# Nanobody mutations at the surface of a 2-hydroxychromene-2-carboxylate isomerase

The target is a 2-hydroxychromene-2-carboxylate isomerase from Actinomycetota, or possibly one domain of it: MAATLYFDLGSPYVYLAVERLARFDLGDVRLRPVSLGALFKYTGRSSWGLGPDREGGMAEVERRAAEYGLPPVRWPEGWPGNYLRANRACVAAEEAGRLEPFVTTALRLAFVEGADLGGEEAYLEAARLVGLDPEAVRVRIEEQELKDRLREYTDAAHASGVVGVPTVQVGETLFWGDDRLEAAAAAANSSNKGEN

The starting binder is a 122-residue nanobody (VHH): QVQLQESGGGLVQAGDSLRLSCTTSGSTFGIYQMGWFRQAPGEEREFGASIFVFGRTIYADSVKGRFTISRDNAKNTVYLQMNSLKAEDTAVYYCAASLPLRIRGSYYFDYWGQGTQVTVSS

A model of the two together, with the target as the first chain:
Amino acid sequence: MAATLYFDLGSPYVYLAVERLARFDLGDVRLRPVSLGALFKYTGRSSWGLGPDREGGMAEVERRAAEYGLPPVRWPEGWPGNYLRANRACVAAEEAGRLEPFVTTALRLAFVEGADLGGEEAYLEAARLVGLDPEAVRVRIEEQELKDRLREYTDAAHASGVVGVPTVQVGETLFWGDDRLEAAAAAANSSNKGEN
Amino acid sequence: QVQLQESGGGLVQAGDSLRLSCTTSGSTFGIYQMGWFRQAPGEEREFGASIFVFGRTIYADSVKGRFTISRDNAKNTVYLQMNSLKAEDTAVYYCAASLPLRIRGSYYFDYWGQGTQVTVSS
């Protein structure tokens, strides 16, 4: 059964999940960009990075990164910011068949190097690193079709019950959190038995 | 396929300096992370230093303060400046690189050079 991972590039939990995907037998995982800001609005929530839980949340992300054997986290200056353009760059990368390497690269630029994905330098460098033309990406992400596509992705995810990221969907079941990947893999494998 | 070519190894005296270079070629993608590892006779390969595309560096405690990693993205080259060399720095030094395409467990390096010998006599 195919799995879908819903993500927003501004989320450190998305970074943690993406770095661990290969450790689990999830098969081919479809990556689907959404706007976490829109999901917050739809559900009346806000980022813990803007509230009193900021320091505790950052420490927990750092603890998980160490537990997973990832490099020490370096937080982008001004995190959390506005990641709509970076998420639209994911849609452009998807059109070019480069979505997975683009997402991985962008998250590493953000949370290993501390680059600000709210600024074009970071997500255009991710594009260059994966063989995309940065100028073509810059133009494409401002076109109405891409703005509409990200909105459509976000609205469809919300209609399916997605309220946060990362969320892995297997069939009708949702697994919200970077710490739910094992459970998602178990669900995907229990339904991988085809007729043979 | 990415090819890595180390150079600059050799025999030096304790206290000397040496600069290693590694040039990458053959990639259709940019090189995200580059690093130097080393392997002394009879030992496991150990991490020395790495550098990311925007210049973040990571050093092993055993070399911190003595070794400096740098990269020149225009030349696809990474350098390891090794100062105040000690006999225990004697090893084969391997250049490593990762592309943005791959996630491999807790380790991000997909490609490795052939290695260059550094020998520090006491």
């Amino acid at each position: 059964m195919a799995a879908t991972l819903y993500f927003d590039l501004g989320s450190p939990y998305v970074y943690l999940a993406v770095e661990r995907l290969a450790r689990f037998d999830l098969g081919d995982v479809r990556l689907r960009p959404v706007s976490l800001g829109a999901l917050f609005k739809y559900t009346g929530r806000s980022s813990w990075g803007l509230g009193p839980d900021r320091e505790g949340g950052m420490a927990e992300v750092e603890r998980r990164a160490a537990e997973y054997g990832l490099p020490p986290v370096r937080w982008p200056e001004g995190w959390p910011g506005n990641y709509l353009r970076a998420n639209r760059a994911c849609v452009a990368a998807e059109e070019a068949g480069r979505l997975e390497p683009f997402v991985t690269t962008a998250l590493r630029l953000a949370f290993v190097e501390g680059a600000d994905l709210g600024g074009e330098e970071a997500y255009l460098e991710a594009a260059r690193l994966v063989g995309l033309d940065p100028e073509a990406v810059r133009v494409r992400i401002e076109e109405q079709e891409l703005k509409d596509r990200l909105r459509e992705y976000t609205d469809a995810a919300h209609a399916s019950g997605v309220v946060g990221v990362p969320t892995v969907q297997v069939g009708e079941t949702l697994f919200w959190g970077d710490d739910r990947l094992e459970a998602a893999a178990a669900a995907a494998n229990s339904s991988n038995k085809g007729e043979n | 396929q990415v090819q890595l070519q180390e150079s600059g190894g050799g025999l030096v005296q304790a206290g000397d300096s040496l600069r290693l270079s590694c040039t990458t070629s053959g990639s259709t993608f940019g090189i995200y992370q580059m690093g130097w590892f080393r392997q002394a006779p009879g030992e496991e390969r150990e991490f020395g230093a790495s550098i990311f595309v925007f210049g973040r560096t990571i050093y092993a405690d055993s070399v911190k303060g003595r070794f400096t990693i740098s990269r020149d993205n225009a030349k696809n080259t990474v350098y390891l400046q090794m100062n105040s060399l000690k006999a225990e720095d004697t090893a084969v030094y391997y250049c490593a690189a990762s592309l943005p395409l791959r996630i491999r467990g807790s380790y991000y390096f997909d490609y490795w050079g052939q290695g260059t010998q550094v020998t520090v006599s006491s």

The site is largely helical, mixing nonpolar target residues such as L109, V112, L129 and V130 with charged ones such as E19, R108 and E113. The nanobody's CDR1 lies near target L129, CDR2 covers target V112 and E113, and CDR3 stretches from target V130 to V18. Residues are numbered sequentially along each chain, without an antibody numbering scheme.

The structures and binding effects described here may be plausible, but all are computed and none is measured. Each design is compared with the parent sequence, meaning the best one up to that point, and all mutations are in the binder.

## The loops along the target's helices

Design 1 combines F54D, P100A and S106A. In the parent sequence, F54 rests against target L109, E113, A115, A122 and E125, P100 lies on target L129 and V130, and S106 has no consistent partner. The design is expected to be a weaker binder. No reliable pose emerges. Aspartate may be poorly suited to a spot flanked by glutamates, but its effect cannot be separated from that of the two alanines.

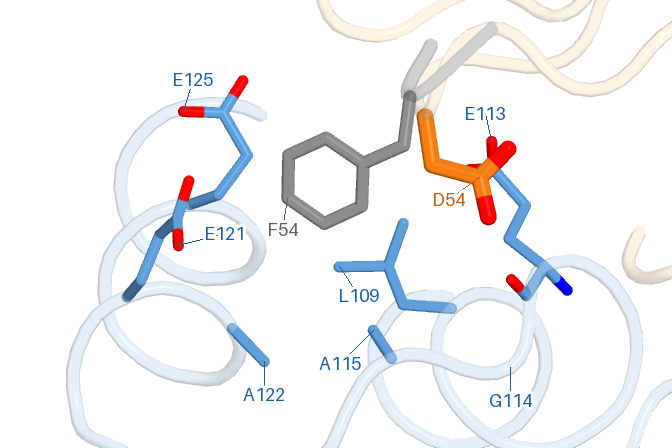
F54D overlaid on the parent's pose near target L109, E113 and E125, with the old side chain gray, the new one orange and target residues blue. In every panel, a dashed line is a polar contact in that particular model; only those that persist from model to model count as bonds in the text.

Design 2 carries G30A, I31E and F54L. G30 forms a backbone-to-backbone hydrogen bond with target L129, I31 grazes the same leucine, and F54 occupies the patch just described. This combination is also expected to be a weaker binder, and its placement on the target is uncertain. Crowding at position 30 or a new charge beside the target leucine could contribute, although no mutation is tested alone.

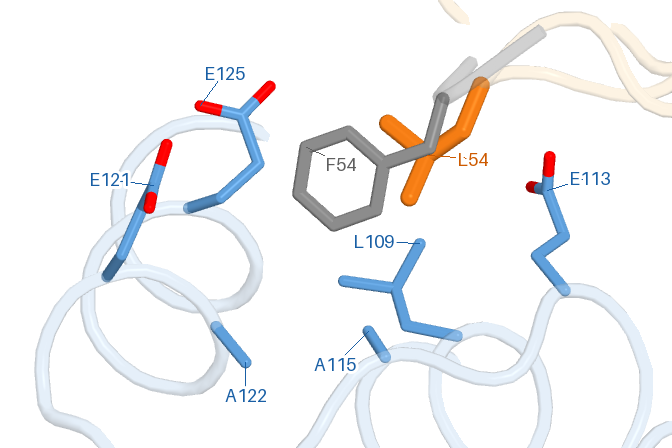
F54L beside target L109, E113, A115 and E125.

## CDR3 and position 56 of CDR2

Design 3 makes the single mutation R102G, removing an arginine that only brushes target R108. The result is expected to be a much stronger binder. G102 lightly touches target E100, P101 and T104, while the neighboring binder residue I103 gains packing against target L21 and L31. Glycine probably relieves like-charge repulsion and lets the loop settle its isoleucine among the leucines. R102G enters the parent sequence.

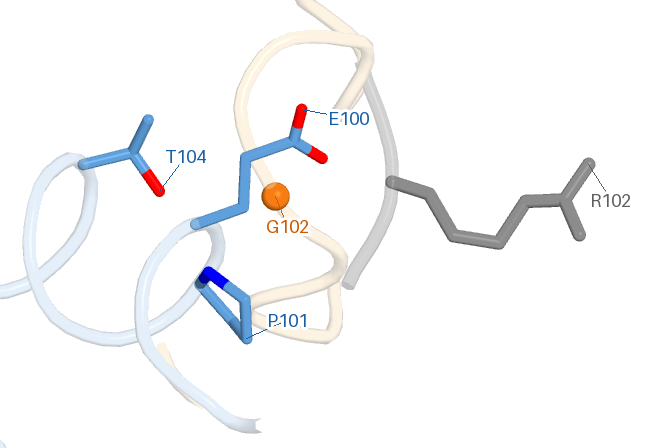
R102G near target E100, P101 and T104, with the old binder overlaid on the new pose.

Design 4 tests R56N. R56 hydrogen-bonds to the backbone of target P72 and V112 and packs against target V112 and R74, despite sharing the latter's positive charge. A much weaker binder is expected, and the complex cannot be modelled with confidence. In this sequence, the arginine's reach and hydrogen bonds seem to outweigh the repulsion.

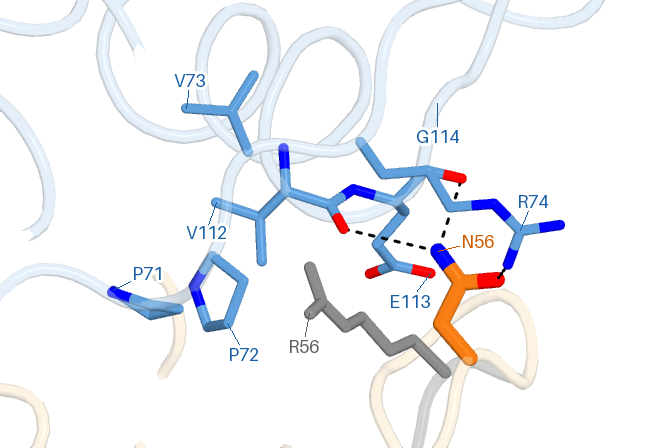
R56N among target P72, R74, V112 and E113.

Design 5 introduces G105P at a CDR3 glycine with no persistent target contact. It is expected to be a far weaker binder. No dependable pose is found, and lost side-chain contacts cannot be the explanation. The loop may need a flexibility or backbone shape that glycine allows.

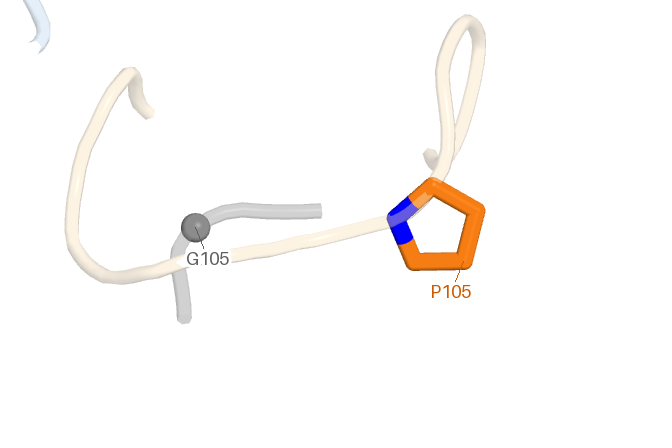
G105P overlaid on the parent's pose, with no target residue close enough to be drawn.

Design 6 brings together P100A, G102R and I103T. P100 packs against target T105, L129 and V130, G102 skims target E100, P101 and T104, and I103 sits against target L21, L31 and E100. The expectation is a much weaker binder, again without a trustworthy pose. Restoring the arginine reverses the mutation of design 3, and the other two changes reduce nonpolar surface, so any of them could contribute.

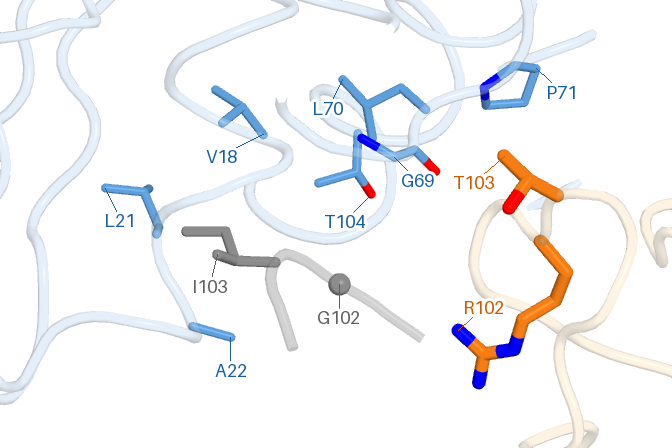
I103T and G102R overlaid on the parent's pose near target V18, L21, A22 and T104.

Design 7 pairs R56N with S106I. R56 still bonds to the backbone of target P72 and V112, and S106 has no stable contact. This pair is expected to be a much stronger binder. N56 hydrogen-bonds to target R74 and the backbone of target V112, and its own backbone bonds to target E113. I106 packs against target P71, R108 and V112. Elsewhere in the binder, R104 gains a backbone hydrogen bond to target R108, and Y107 meets target P71.

Only S106I distinguishes this design from design 4. The isoleucine therefore appears to supply an anchor that lets the shorter, neutral asparagine work beside target R74. Whether R56N adds anything to S106I is untested, and both are carried forward.

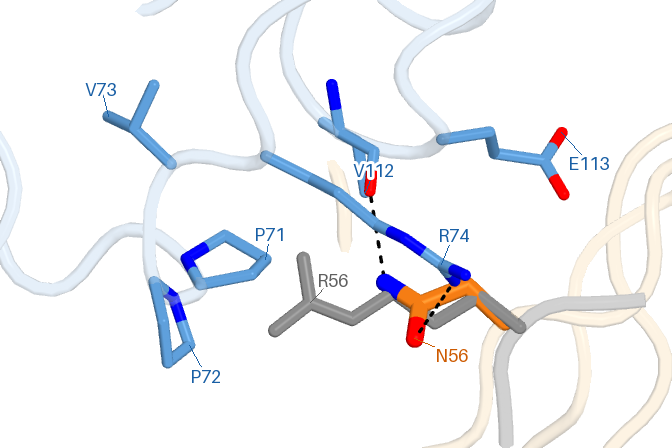
R56N with target P71, R74, V112 and E113.

## The L129 patch and the CDR3 tip

Design 8 contains V53L, I103W and G105K. V53 packs against target L129 and makes a backbone hydrogen bond to target E113. I103 contacts target L21 and E100, and G105 now grazes target E19 and R108. The design is expected to be a much weaker binder.

L53 keeps the valine's contacts and adds target E125. W103 spreads over target V18, L21, L31 and E100, hydrogen-bonding to the last. K105 only brushes target R108, and binder I106 loses target V112. The extra bulk may displace the loop, or the loss of glycine may distort it. Broader contact evidently does not guarantee better predicted binding.

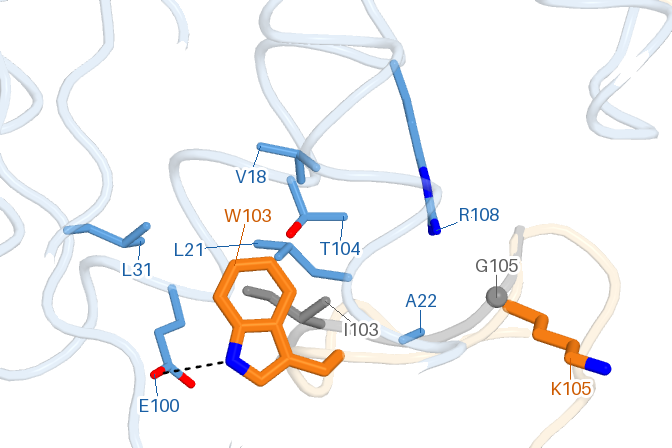
I103W and G105K near target V18, L21, L31, E100 and R108.

Design 9 combines G30D, V53L and Y107N. G30 holds its backbone bond to target L129, V53 lies against that same leucine, and Y107 rests on target P71. A far weaker binder is expected, with no convincing pose. Added charge near the leucine, crowding at position 53 and removal of a ring from the proline are all possible causes.

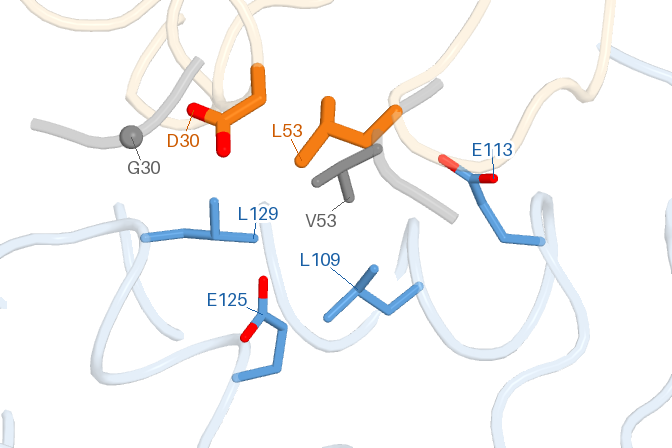
V53L and G30D near target L109, E113, E125 and L129.

Design 10 makes only G105Q, at the glycine that lightly touches target E19 and R108. It is expected to be a much weaker binder. Q105 finds no lasting partner, the pose shifts, and binder F29 loses contact with target G131. Since proline and glutamine both do poorly as single mutations, the likely requirement is glycine's small size or backbone freedom.

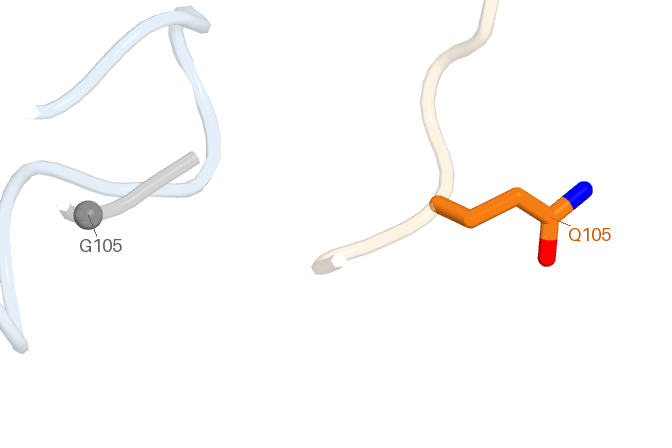
G105Q with the old binder overlaid on the new pose and no target residue near enough to be drawn.

Design 11 changes three aromatic residues through F29S, F54L and Y107F. F29 packs against target R98, V130 and G131, F54 against target L109, E113, A115 and E125, and Y107 against target P71. This design is expected to be a stronger binder.

S29 trades the ring's packing for a backbone hydrogen bond to target R128, and binder G30 loses its bond to target L129. L54 retains target L109 and E113, including the backbone bond to E113, while F107 stays on target P71. CDR1 may sit more comfortably, but the contacts do not single out a cause. F54L also appears in design 2, so its value may depend on the surrounding sequence. All three mutations join the parent sequence.

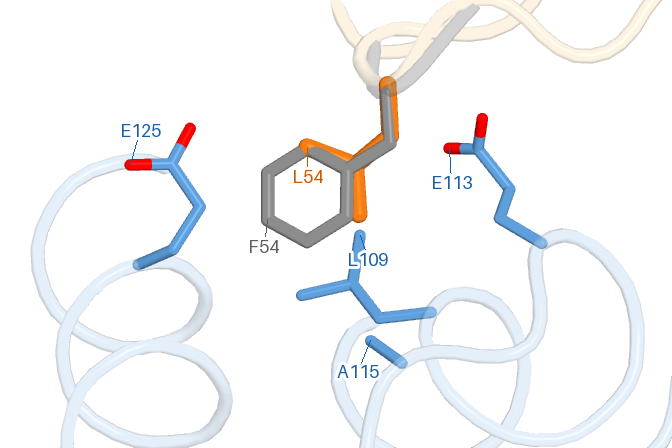
F54L against target L109, E113, A115 and E125.

## Around target R108 and E113

Design 12 tests F52M, replacing a ring that lies on target V112 and E113. It is expected to be about as strong a binder as the parent sequence. M52 covers the same residues, suggesting that a flexible nonpolar side chain suffices. Binder Y32 gains a hydrogen bond to target E113, and binder I106 a backbone bond to target E19, while binder V53 loses its backbone bond to target E113. The parent keeps F52.

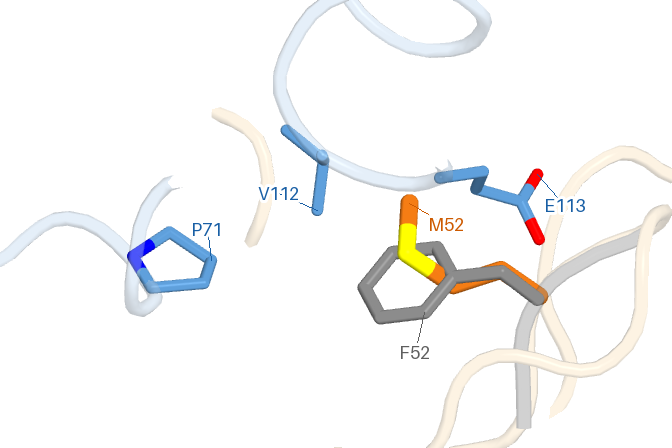
F52M near target P71, V112 and E113.

Design 13 pairs I103L with I106T. I103 contacts target L21 and E100, and I106 packs against target P71, R108 and V112. The pair is expected to be a weaker binder. L103 preserves the isoleucine's partners. T106 hydrogen-bonds to target E19 and R108 and still touches target P71, but no longer packs against target R108 or V112. Exposed hydrogen bonds compete with water and may not repay the lost packing, although the altered shape at position 103 could also matter.

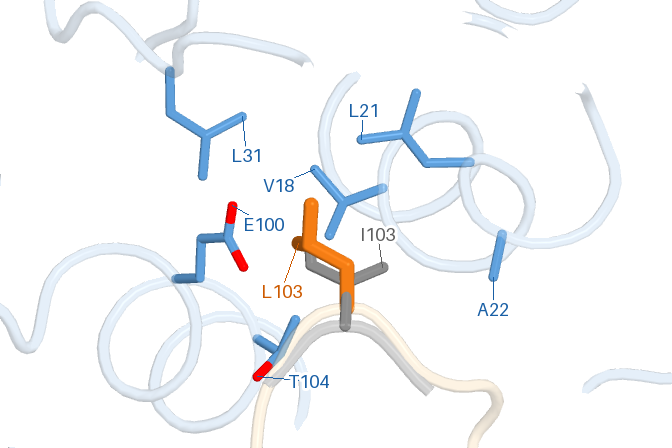
I103L among target V18, L21, L31 and E100.

Design 14 introduces Y32E where the tyrosine leans on target R108. Neither a stronger nor a weaker binder is expected. E32 forms a salt bridge with target R108 and a hydrogen bond with target T105. Binder I106 gains a backbone bond to target E19 but loses target V112. The new polar contacts may simply offset the lost packing, and Y32 is retained.

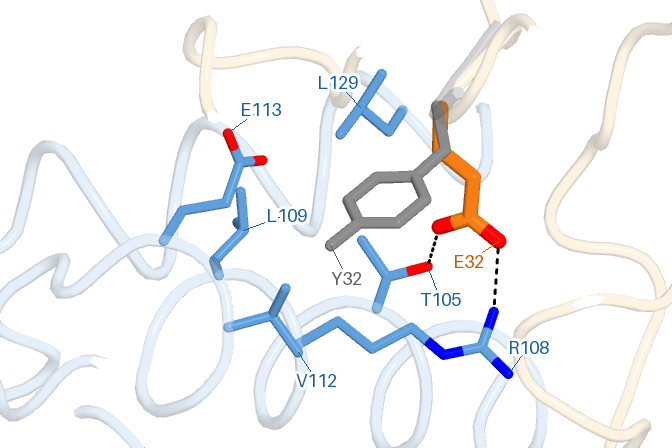
Y32E beside target T105, R108, L109 and V112.

Design 15 carries V53P and R104G. V53 packs against target L129 and bonds through its backbone to target E113, while R104 has a backbone bond to target R108. A much weaker binder is expected. P53 touches target L109 and L129, but the bond to E113 is gone, consistent with proline's lack of an amide hydrogen. G104 has no lasting contact. Binder S29 loses its bond to target R128, and binder I103 leaves target L21 and E100, suggesting that the disturbance spreads across the loops.

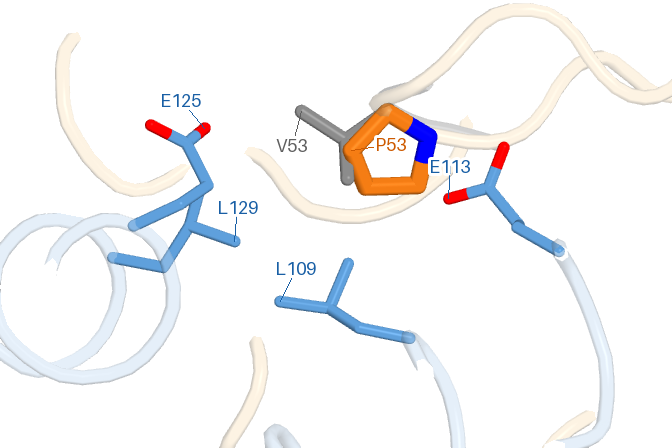
V53P near target L109, E113, E125 and L129.

Design 16 combines P100S, G105K and I106H. P100 lies on target L129 and V130, G105 skims target E19 and R108, and I106 packs against target P71, R108 and V112. It is expected to be a weaker binder.

S100 hydrogen-bonds to target T105 and keeps target L129, and K105 makes only glancing contact with target R108. H106 hydrogen-bonds to target E19 and R108 and retains target P71, but not V112. Binder L101 gains target P101 and V130, while binder I103 loses target L21 and E100. CDR3 seems to rearrange at the expense of its nonpolar anchors, with no single mutation clearly responsible.

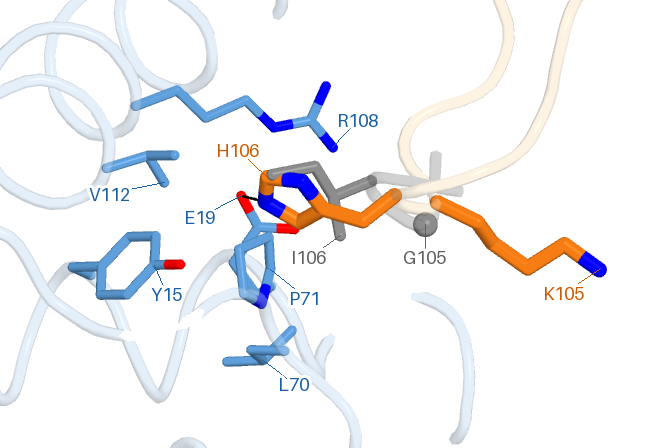
I106H and G105K near target E19, P71, R108 and V112.

## The interface as a whole

The best sequence is that of design 11: QVQLQESGGGLVQAGDSLRLSCTTSGSTSGIYQMGWFRQAPGEEREFGASIFVLGNTIYADSVKGRFTISRDNAKNTVYLQMNSLKAEDTAVYYCAASLPLGIRGIFYFDYWGQGTQVTVSS

It carries F29S, F54L, R56N, R102G, S106I and Y107F. Its modelled interface is confident, and it is expected to be a much stronger binder than the starting nanobody.

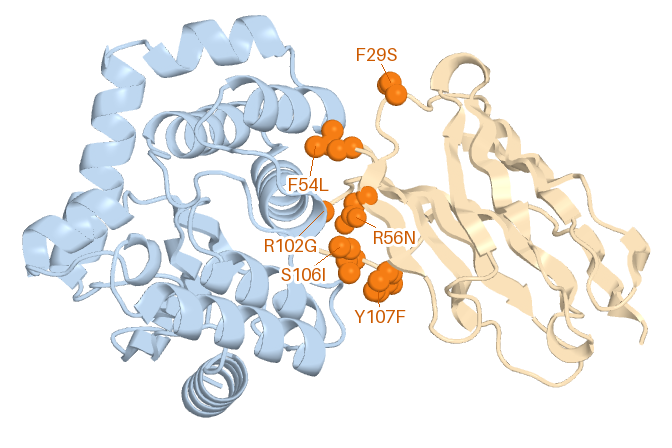
The final complex, with the target pale blue, the binder pale orange and side chains that differ from the start shown as orange spheres.

The predictions favor nonpolar anchors in CDR3: binder P100 on target L129 and V130, I103 on target L21, I106 across target P71, R108 and V112, and F107 on target P71. Support is most direct for I106, since the others are mutated only in combinations. Glycine is favored at binder positions 102 and 105, probably because it lets the loop seat these anchors.

In CDR2, the predictions favor preserving the backbone hydrogen bonds from binder positions 53 to 56 to target E113, with valine at 53, leucine acceptable at 54, and phenylalanine or methionine at 52. Asparagine at 56 suits target R74 when I106 is present. In CDR1, serine is accommodated at 29, and either tyrosine or glutamate at 32 can face target R108.

The changes to avoid are arginine at binder position 102, replacement of G105, and R56N without support from I106. Designs with proline at 53, tryptophan at 103 or a polar residue at 106 in place of isoleucine also fare worse, though always alongside other mutations. Overall, the predictions favor well-seated loops and nonpolar packing over additional exposed hydrogen bonds.